The binder covers an acidic patch of dephospho-CoA kinase from Pseudomonadota, where a helix ends and runs through a short loop into a strand. Aspartates, exposed backbone groups and a few hydrophobic side chains share this surface. The binder is a nanobody, numbered sequentially along its chain rather than by an antibody scheme.

Target sequence: MLRIGLTGGIGSGKSLVCDLFAAHGVPVIDSDAIAREIVAPGSELAEAVIREFGESFRDVTTGGLDRKGLRRLVFANSQARHRLEAMLHPKIVHELSRRQTGVGAPYCILSIPLLVESGLQDQVDRILVIDCPEASQVERVMHRDGVSRQETQAILASQASRDERLAHADDVIDNSGPPGDLDDQVAELHRKYLELAADGKR

Starting nanobody: QVQLQESGGGLVQAGGSLRLSCKASGIEDPFPKFTWYRQAPGKERELVALIFLNGFIYTVDSVKGRFTISRDNVQNTVYLEMNNLKPEDTAVYYCNARHDTRGKDYWGQGTQVTVSS

A model of the two together, with the target as the first chain:
């Protein structure tokens, strides 16, 4: 089965593109969903993260991990981000591999928003980048999430640059225009990926 | 045996123009993406421009409007048209391509561009 790693910066339109591939019958495995599941309340990993970063990251209501508080920490502190990634990375890799077992499709989408930043290139056969100009990312995030321009720019600064993502990309979806422009691009890539998978290869 | 061969470099005065070429041989199918990098003496290699098979182009801000990337998929060749050259554009220019993430990256040997003031 051919593995397509789908990535892009915050506000680039990754979830919309994933929905379009799913509409073609393509399996989508979401690494963000995996990350949330492996740190569920009571999990061994959630307890390990709380031990590492402090009891202040325990949610008093659920007894589990304060994910919102931890997200704020790792956006503001690159060393904390690397420490957390080192704890989560092995479990995410294991779960990505496990969820591919028994999937009978020609290819699948692995949605990995931090693919470049986390060094997960070896988990996929091809990298698909959802690209848009940084100004468009900022405007979309501010409108969608109701956060300030300053907060949005801080998030973008914590992610891989547009240059870095495109340098790693094997394919690109251009989301600089209206959302309707995505349908044709997804349809073309779907055809390409079916051909690559049928040729048994790369 | 896939090979990338750059050509078109040389010595030029500031404000001048050069056209770099990189021909891919030993392969039947076009590469999904071609990338031009450059490396000045004592500096790290940096991305200059890239072009995908579908025609999508990205050019870094420092050369945007002066450099134009294009490709000929029949000849399996990528070009970099460099106009209004500046001394800071002096570097060895490399082309790069690969078929997919798990495959081998192919690099040319590089072509020297020297811009005199």
């Amino acid at each position: 089965m051919l593995r397509i790693g789908l990535t892009g910066g915050i506000g680039s339109g990754k979830s919309l593109v994933c929905d379009l591939f799913a509409a073609h019958g393509v399996p989508v495995i979401d690494s963000d969903a995996i990350a949330r599941e492996i740190v569920a309340p009571g999990s061994e990993l959630a307890e390990a993260v709380i031990r590492e970063f402090g009891e202040s990251f325990r949610d008093v209501t659920t007894g589990g991990l304060d994910r919102k508080g931890l997200r704020r920490l790792v956006f503001a502190n690159s060393q904390a981000r690397h420490r957390l990634e080192a704890m989560l990375h092995p479990k995410i890799v294991h779960e990505l591999s496990r969820r591919q077992t028994g999937v009978g499709a020609p290819y699948c989408i692995l949605s990995i928003p931090l693919l470049v930043e986390s060094g997960l290139q070896d988990q996929v056969d091809r990298i698909l980048v959802i690209d848009c100009p940084e100004a468009s990312q900022v405007e979309r995030v501010m409108h969608r999430d109701g956060v300030s321009r300053q907060e949005t720019q801080a998030i973008l600064a914590s992610q891989a640059s547009r240059d870095e993502r495109l340098a790693h990309a094997d394919d690109v979806i251009d989301n600089s225009g209206p959302p309707g422009d995505l349908d044709d691009q997804v349809a073309e890539l779907h055809r390409k990926y079916l051909e690559l998978a049928a040729d048994g290869k790369r | 045996q896939v090979q990338l061969q750059e050509s078109g470099g040389g010595l030029v005065q500031a404000g001048g123009s050069l056209r770099l070429s990189c021909k891919a041989s030993g392969i039947e199918d076009p590469f999904p993406k071609f990338t031009w990098y450059r490396q000045a003496p004592g500096k790290e290699r940096e991305l200059v421009a890239l072009i995908f098979l579908n025609g999508f182009i990205y050019t870094v801000d420092s050369v945007k409007g002066r450099f134009t990337i294009s490709r000929d998929n029949v000849q399996n060749t990528v070009y970099l048209e460099m106009n209004n050259l500046k001394p800071e554009d002096t570097a060895v220019y490399y082309c790069n391509a690969r078929h997919d993430t798990r495959g081998k990256d192919y690099w040319g040997q590089g072509t020297q561009v020297t811009v005199s003031s």

Every structure and outcome here reflects a computed view of the interface, and none is a laboratory measurement.

In the starting nanobody, K33 of CDR1 hydrogen bonds to the backbone of target L166, A167 and A169. CDR2 supplies most of the packing: L50, F56 and Y58 surround target L166, while F52 lies along target A169 to V172. In CDR3, R98 and R102 form salt bridges with target D170 and D125, respectively. Each design is made from, and compared with, the best so far, called the reference.

## Design 1

Changing F to S at position 52 and Y to S at position 58 is predicted to destabilize the complex greatly. F52 covers target A169 to V172, while Y58 rests against target R162, D163 and L166 and hydrogen bonds to D163. No reliable binding geometry emerges with the serines, which are probably too small to replace these rings.

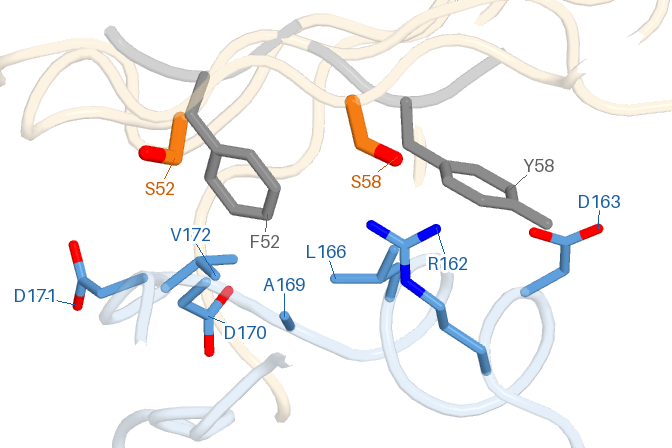
Binder F to S at position 52 and Y to S at position 58 (old side chains gray, new orange) appear with target residues in blue, including D163, L166 and V172. In every panel, a dashed line is a polar contact in that particular model; some don't hold up in repeat predictions, and the text doesn't count them.

## Design 2

With F to Y at position 56 and G to R at position 103, predicted binding is about the same. Y56 gains a hydrogen bond to target D131 but leaves L166. R103 reaches the backbone of target Q121, V124 and D125, while its neighbour R102 loses the salt bridge to D125. Gains and losses may cancel, and neither edit is kept.

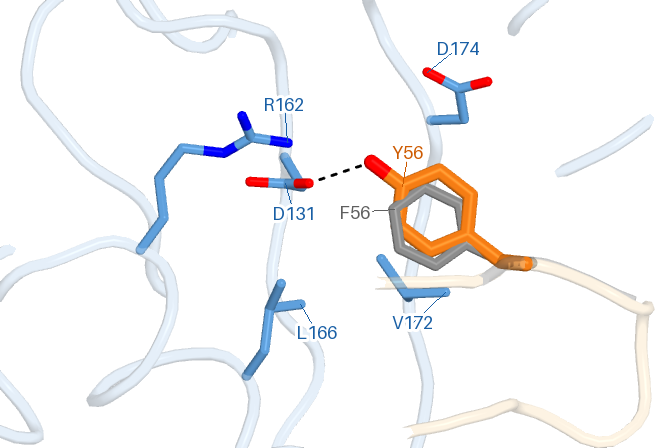
Binder F to Y at position 56 is shown with target D131, L166, V172 and D174.

## Design 3

This design, with F to Y at position 52 and F to W at position 56, is predicted to bind far worse. Both original rings touch target V172, and the edited binder cannot be placed with confidence. Enlarging two neighbouring rings may crowd the site, though either edit alone could be responsible.

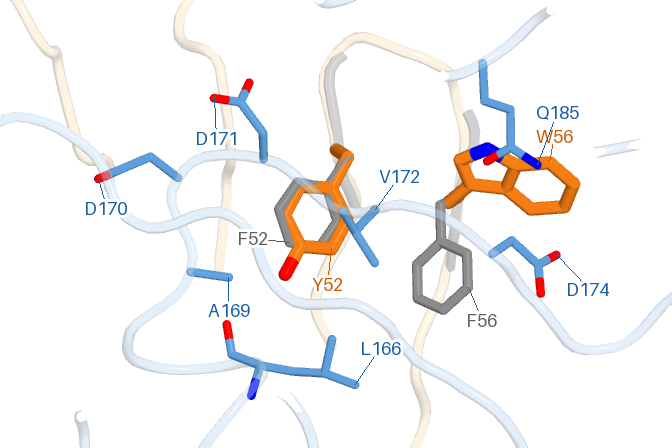
F to Y at position 52 and F to W at position 56 are overlaid on the reference pose near target L166, D170 and V172.

## Design 4

Replacing F with T at position 56 and R with S at position 102 is predicted to destabilize the complex severely. The edits remove a ring lying on target D131, L166, V172 and D174, along with a salt bridge to target D125. The resulting pose is uncertain, and the two losses cannot be separated.

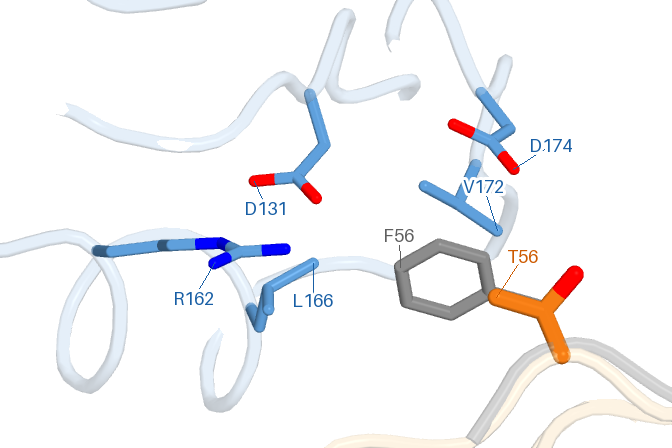
F to T at position 56 is overlaid on the reference pose beside target D131, V172 and D174.

## Design 5

A single edit, P to A at position 32, is predicted to stabilize the complex. This CDR1 proline only grazes target R126, D170 and K192, and alanine grazes D170 alone. Binder R98 gains packing against target H168, but binder L47 and R102 lose contacts, and D100 nears the like-charged target D171. The contacts do not clearly explain the gain; removing proline may let the loop settle. This design becomes the reference.

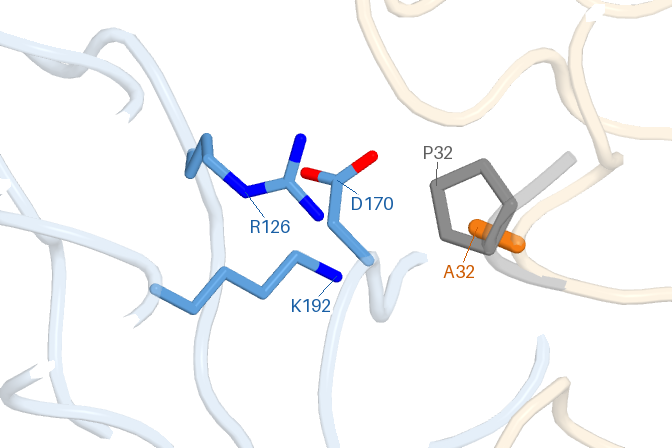
Binder P to A at position 32 is shown with target R126, D170 and K192.

## Design 6

With K to F at position 33 and R to S at position 98, the nanobody is predicted to bind far worse. Both original residues hydrogen bond to backbone where the target helix ends, and R98 also pairs with target D170. Free carbonyls at a helix end suit positive side chains, which may explain why no dependable pose remains without the two charges.

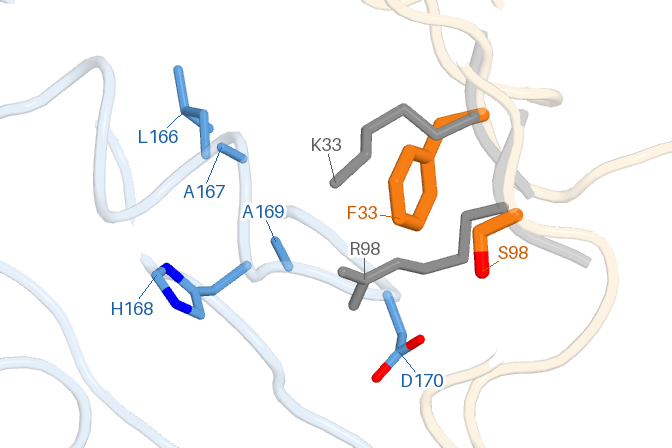
K to F at position 33 and R to S at position 98 are overlaid on the reference pose along target L166 to D170.

## Design 7

The edits F to I at position 52 and R to S at position 102 are predicted to destabilize the complex. F52 spans target L166 and A169 to V172, whereas isoleucine reaches only V172. Binder R102 hardly meets the target in this reference, so the lost ring is the likelier cause.

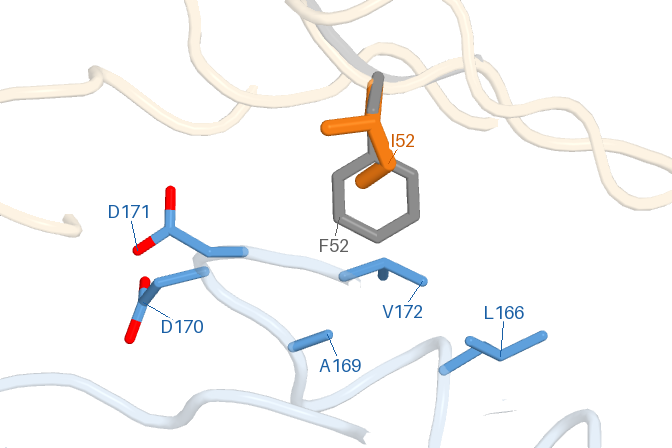
Binder F to I at position 52 appears with target L166 and A169 to V172.

## Design 8

Far worse binding is predicted for K to M at position 33 with F to E at position 56. The methionine side chain cannot donate lysine's hydrogen bonds, and glutamate would bring negative charge near target D131 and D174. Either could explain why the binder finds no convincing placement.

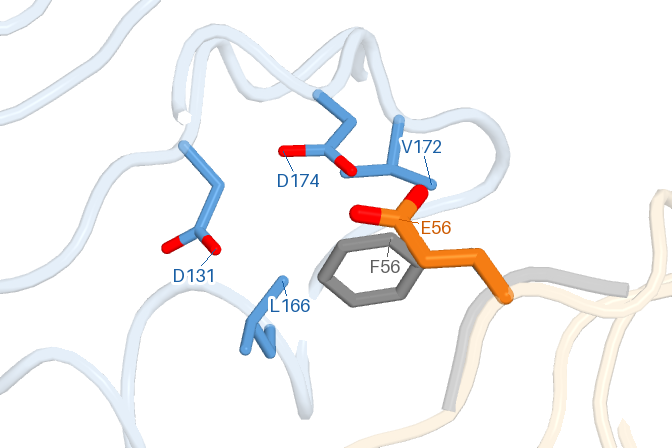
F to E at position 56 is overlaid on the reference pose near target D131, L166, V172 and D174.

## Design 9

Combining N to L at position 54 with Y to W at position 58 is predicted to destabilize the complex greatly. N54 of CDR2 only brushes target V172, while Y58 fits against the target helix and bonds to D163. Tryptophan may be too bulky there, but the new pose is unreliable and the leucine may contribute too.

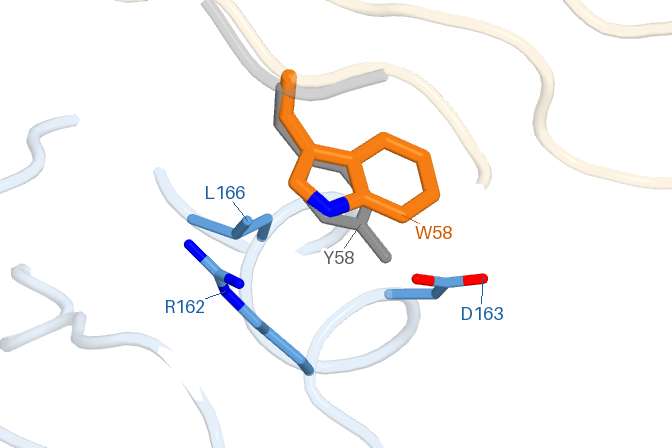
Y to W at position 58 is overlaid on the reference pose beside target R162, D163 and L166.

## Design 10

The design with L to Y at position 50 is predicted to bind far worse. Binder L50 sits against target L166, and this edit alone leaves no well-defined pose. A large, rigid ring probably does not fit the space that leucine occupies.

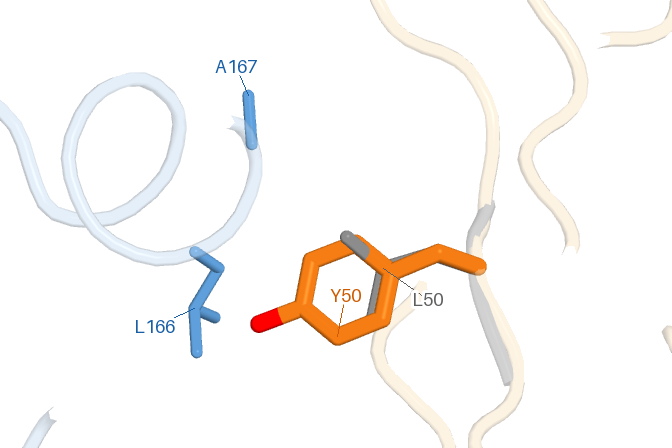
L to Y at position 50 is overlaid on the reference pose near target L166 and A167.

## Design 11

Now made alongside A32, F to Y at position 56 and G to R at position 103 are predicted to stabilize the complex. Y56 keeps a ring on target V172 and D174 and adds a hydrogen bond to D131. Where glycine made little contact, R103 bonds to the backbone of target Q121, V124 and D125 and forms a salt bridge with D170.

That bridge is absent from design 2, and this time binder R102 has no bridge to lose. These differences may explain why the same edits fare differently in a new background. Both enter the reference.

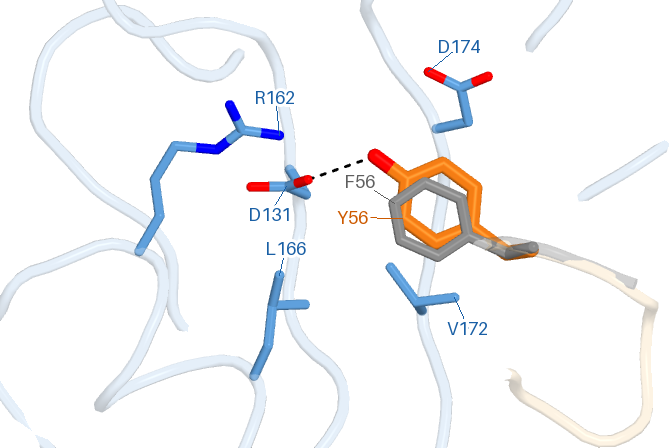
Binder F to Y at position 56 is shown with target D131, V172 and D174.

## Design 12

On its own, F to G at position 52 is predicted to destabilize the complex severely. Glycine keeps none of the ring's steady contacts with target L166 and A169 to V172. This isolates what the paired edits could only suggest: the modelled interface depends heavily on F52.

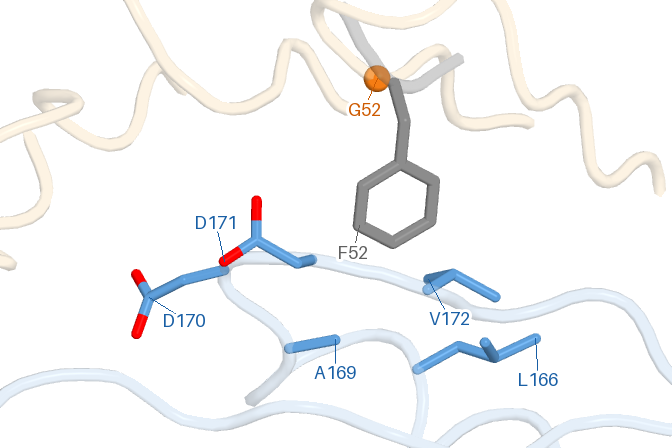
Binder F to G at position 52 appears with target L166 and A169 to V172.

## Design 13

Changing L to K at position 50 leaves predicted stability essentially unchanged. Lysine still touches target L166, probably through its flexible hydrocarbon stem. Binder L47 and N54 gain contacts with target D163 and V172, respectively, while F52 slips off target D170 and D171. The reference keeps leucine.

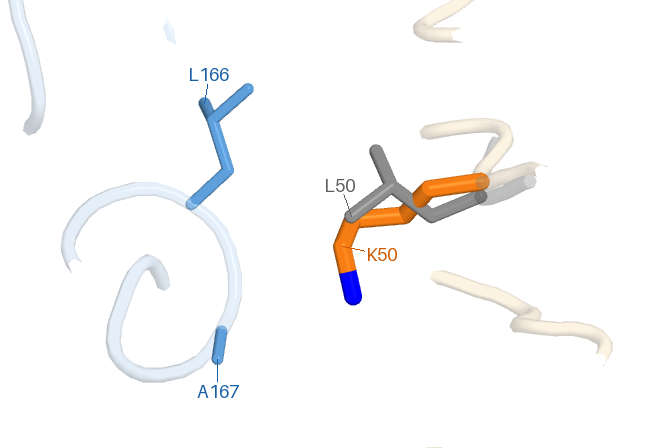
Binder L to K at position 50 is shown with target L166 and A167.

## Design 14

With L to V at position 50 and R to K at position 98, the design is predicted to bind far worse. Valine seems too short to reach target L166. K98 preserves the salt bridge to target D170 but loses arginine's packing and backbone hydrogen bond at H168, and binder R103 releases target Q121 and V124. Keeping each residue's chemical class is evidently not enough for this pair.

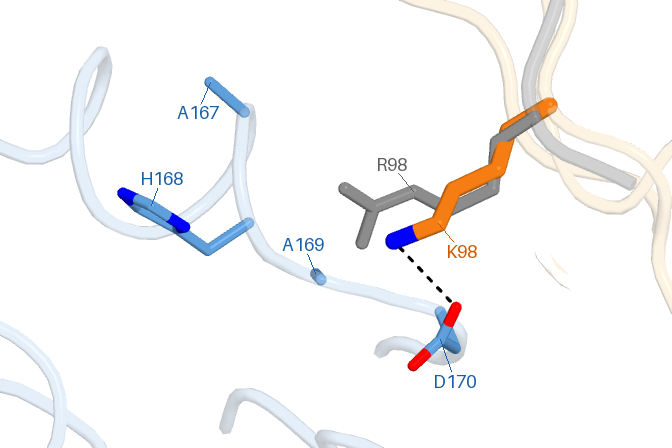
Binder R to K at position 98 appears with target A167 to D170.

## Design 15

The nanobody carrying Y to H at position 58 and R to T at position 102 is predicted to bind better. The smaller ring of H58 retains the hydrogen bond to target D163 and the packing against R162 and L166. Position 102 has no lasting contact before or after.

Elsewhere, binder L47 meets target D163, R98 bonds to the backbone of target A169, and R103 trades its bonds to target Q121 and V124 for packing against R126. The gain may come from this wider adjustment and cannot be assigned to one edit. Both join the reference.

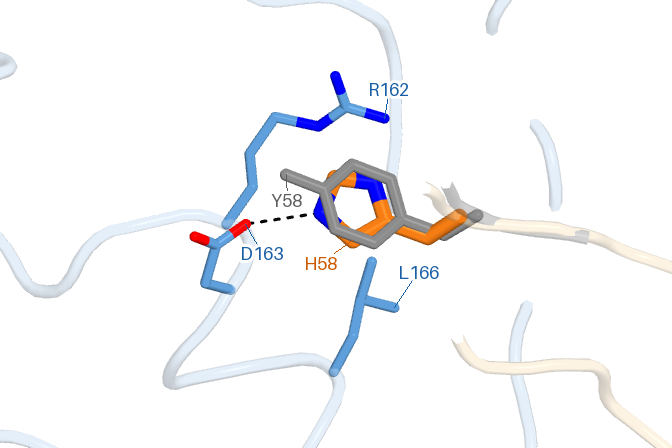
Binder Y to H at position 58 is shown with target R162, D163 and L166.

## Design 16

Together, F to K at position 52 and N to L at position 54 are predicted to destabilize the complex greatly. No trustworthy pose results. N54 has little contact to lose, so the likelier cause is that lysine cannot replace the flat face of F52, even with target D170 and D171 nearby.

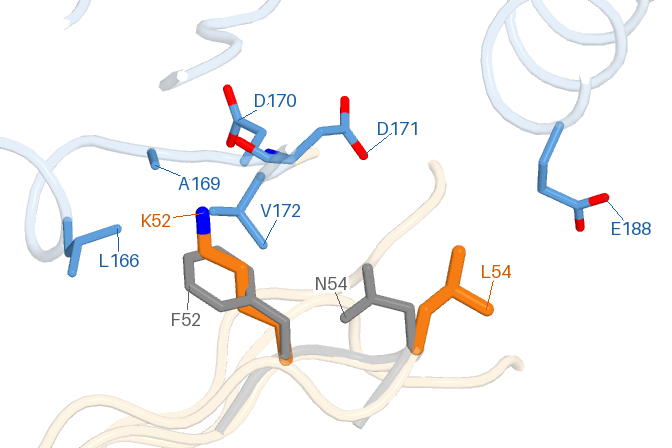
F to K at position 52 and N to L at position 54 are overlaid on the reference pose near target D170, D171 and V172.

## Design 17

Little change in binding is predicted for E to T at position 28 with K to R at position 104. These positions, in CDR1 and CDR3, stay out of steady contact with the target before and after. The reference stands.

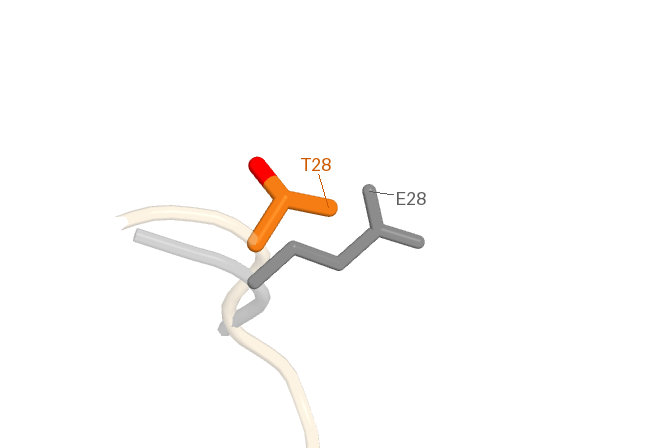
Binder E to T at position 28 is shown, with no target residue near enough to draw.

## Design 18

The edits K to T at position 33 and Y to L at position 56 are predicted to make binding far worse. Threonine loses lysine's backbone hydrogen bonds and merely brushes target A169. L56 still touches target V172 and D174 but loses D131, while binder F52 leaves target D170 and D171. Either edit could account for the decline.

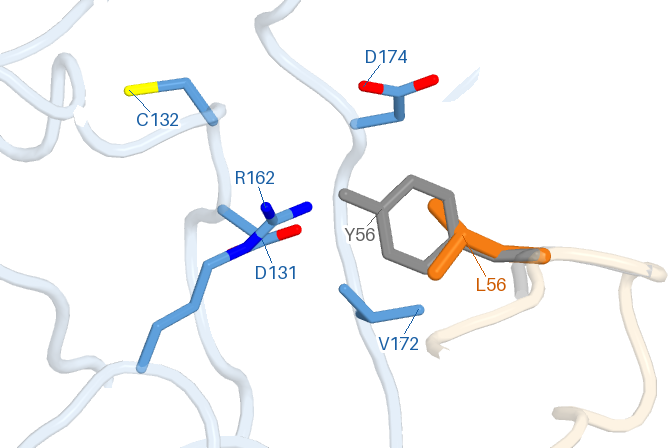
Binder Y to L at position 56 appears with target D131, V172 and D174.

## What this target wants

Design 15 is the best overall and is predicted to bind far better than the starting nanobody, with a confidently modelled interface. It carries A32, Y56, H58, T102 and R103.

Final sequence: QVQLQESGGGLVQAGGSLRLSCKASGIEDPFAKFTWYRQAPGKERELVALIFLNGYIHTVDSVKGRFTISRDNVQNTVYLEMNNLKPEDTAVYYCNARHDTTRKDYWGQGTQVTVSS

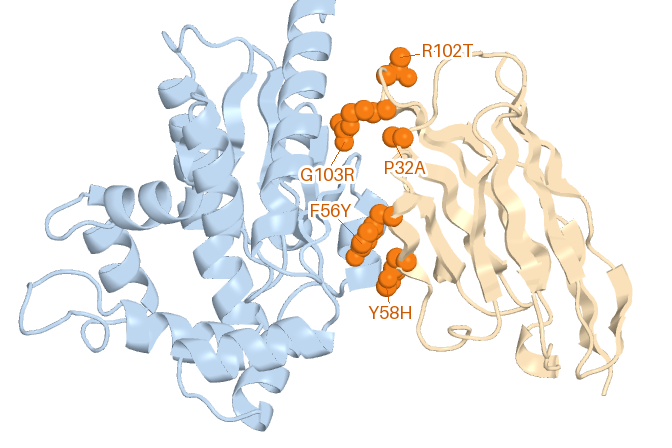
The final complex is shown with the target pale blue, the binder pale orange and the side chains that differ from the start as orange spheres.

The predictions favor long, positive side chains that can also bond to backbone. Binder K33 and R98 hold the end of the target helix, and R98 and R103 share target D170. Binder D100, never edited, forms salt bridges with target R126 and K192 in the final model.

Beside these charges, the predictions favor closely fitted packing over target L166 and V172. The binder does best with phenylalanine at 52, leucine or the similarly tolerated lysine at 50, and rings that can hydrogen bond at 56 and 58, where tyrosine meets target D131 and histidine meets target D163. Alanine is preferred to proline at 32.

The clearest things to avoid are removing the ring at 52 and placing tyrosine at 50. Paired edits also argue, less directly, against replacing K33 or R98, making other substitutions at 52, shortening 50, and putting tryptophan or nonaromatic residues at 56 or 58.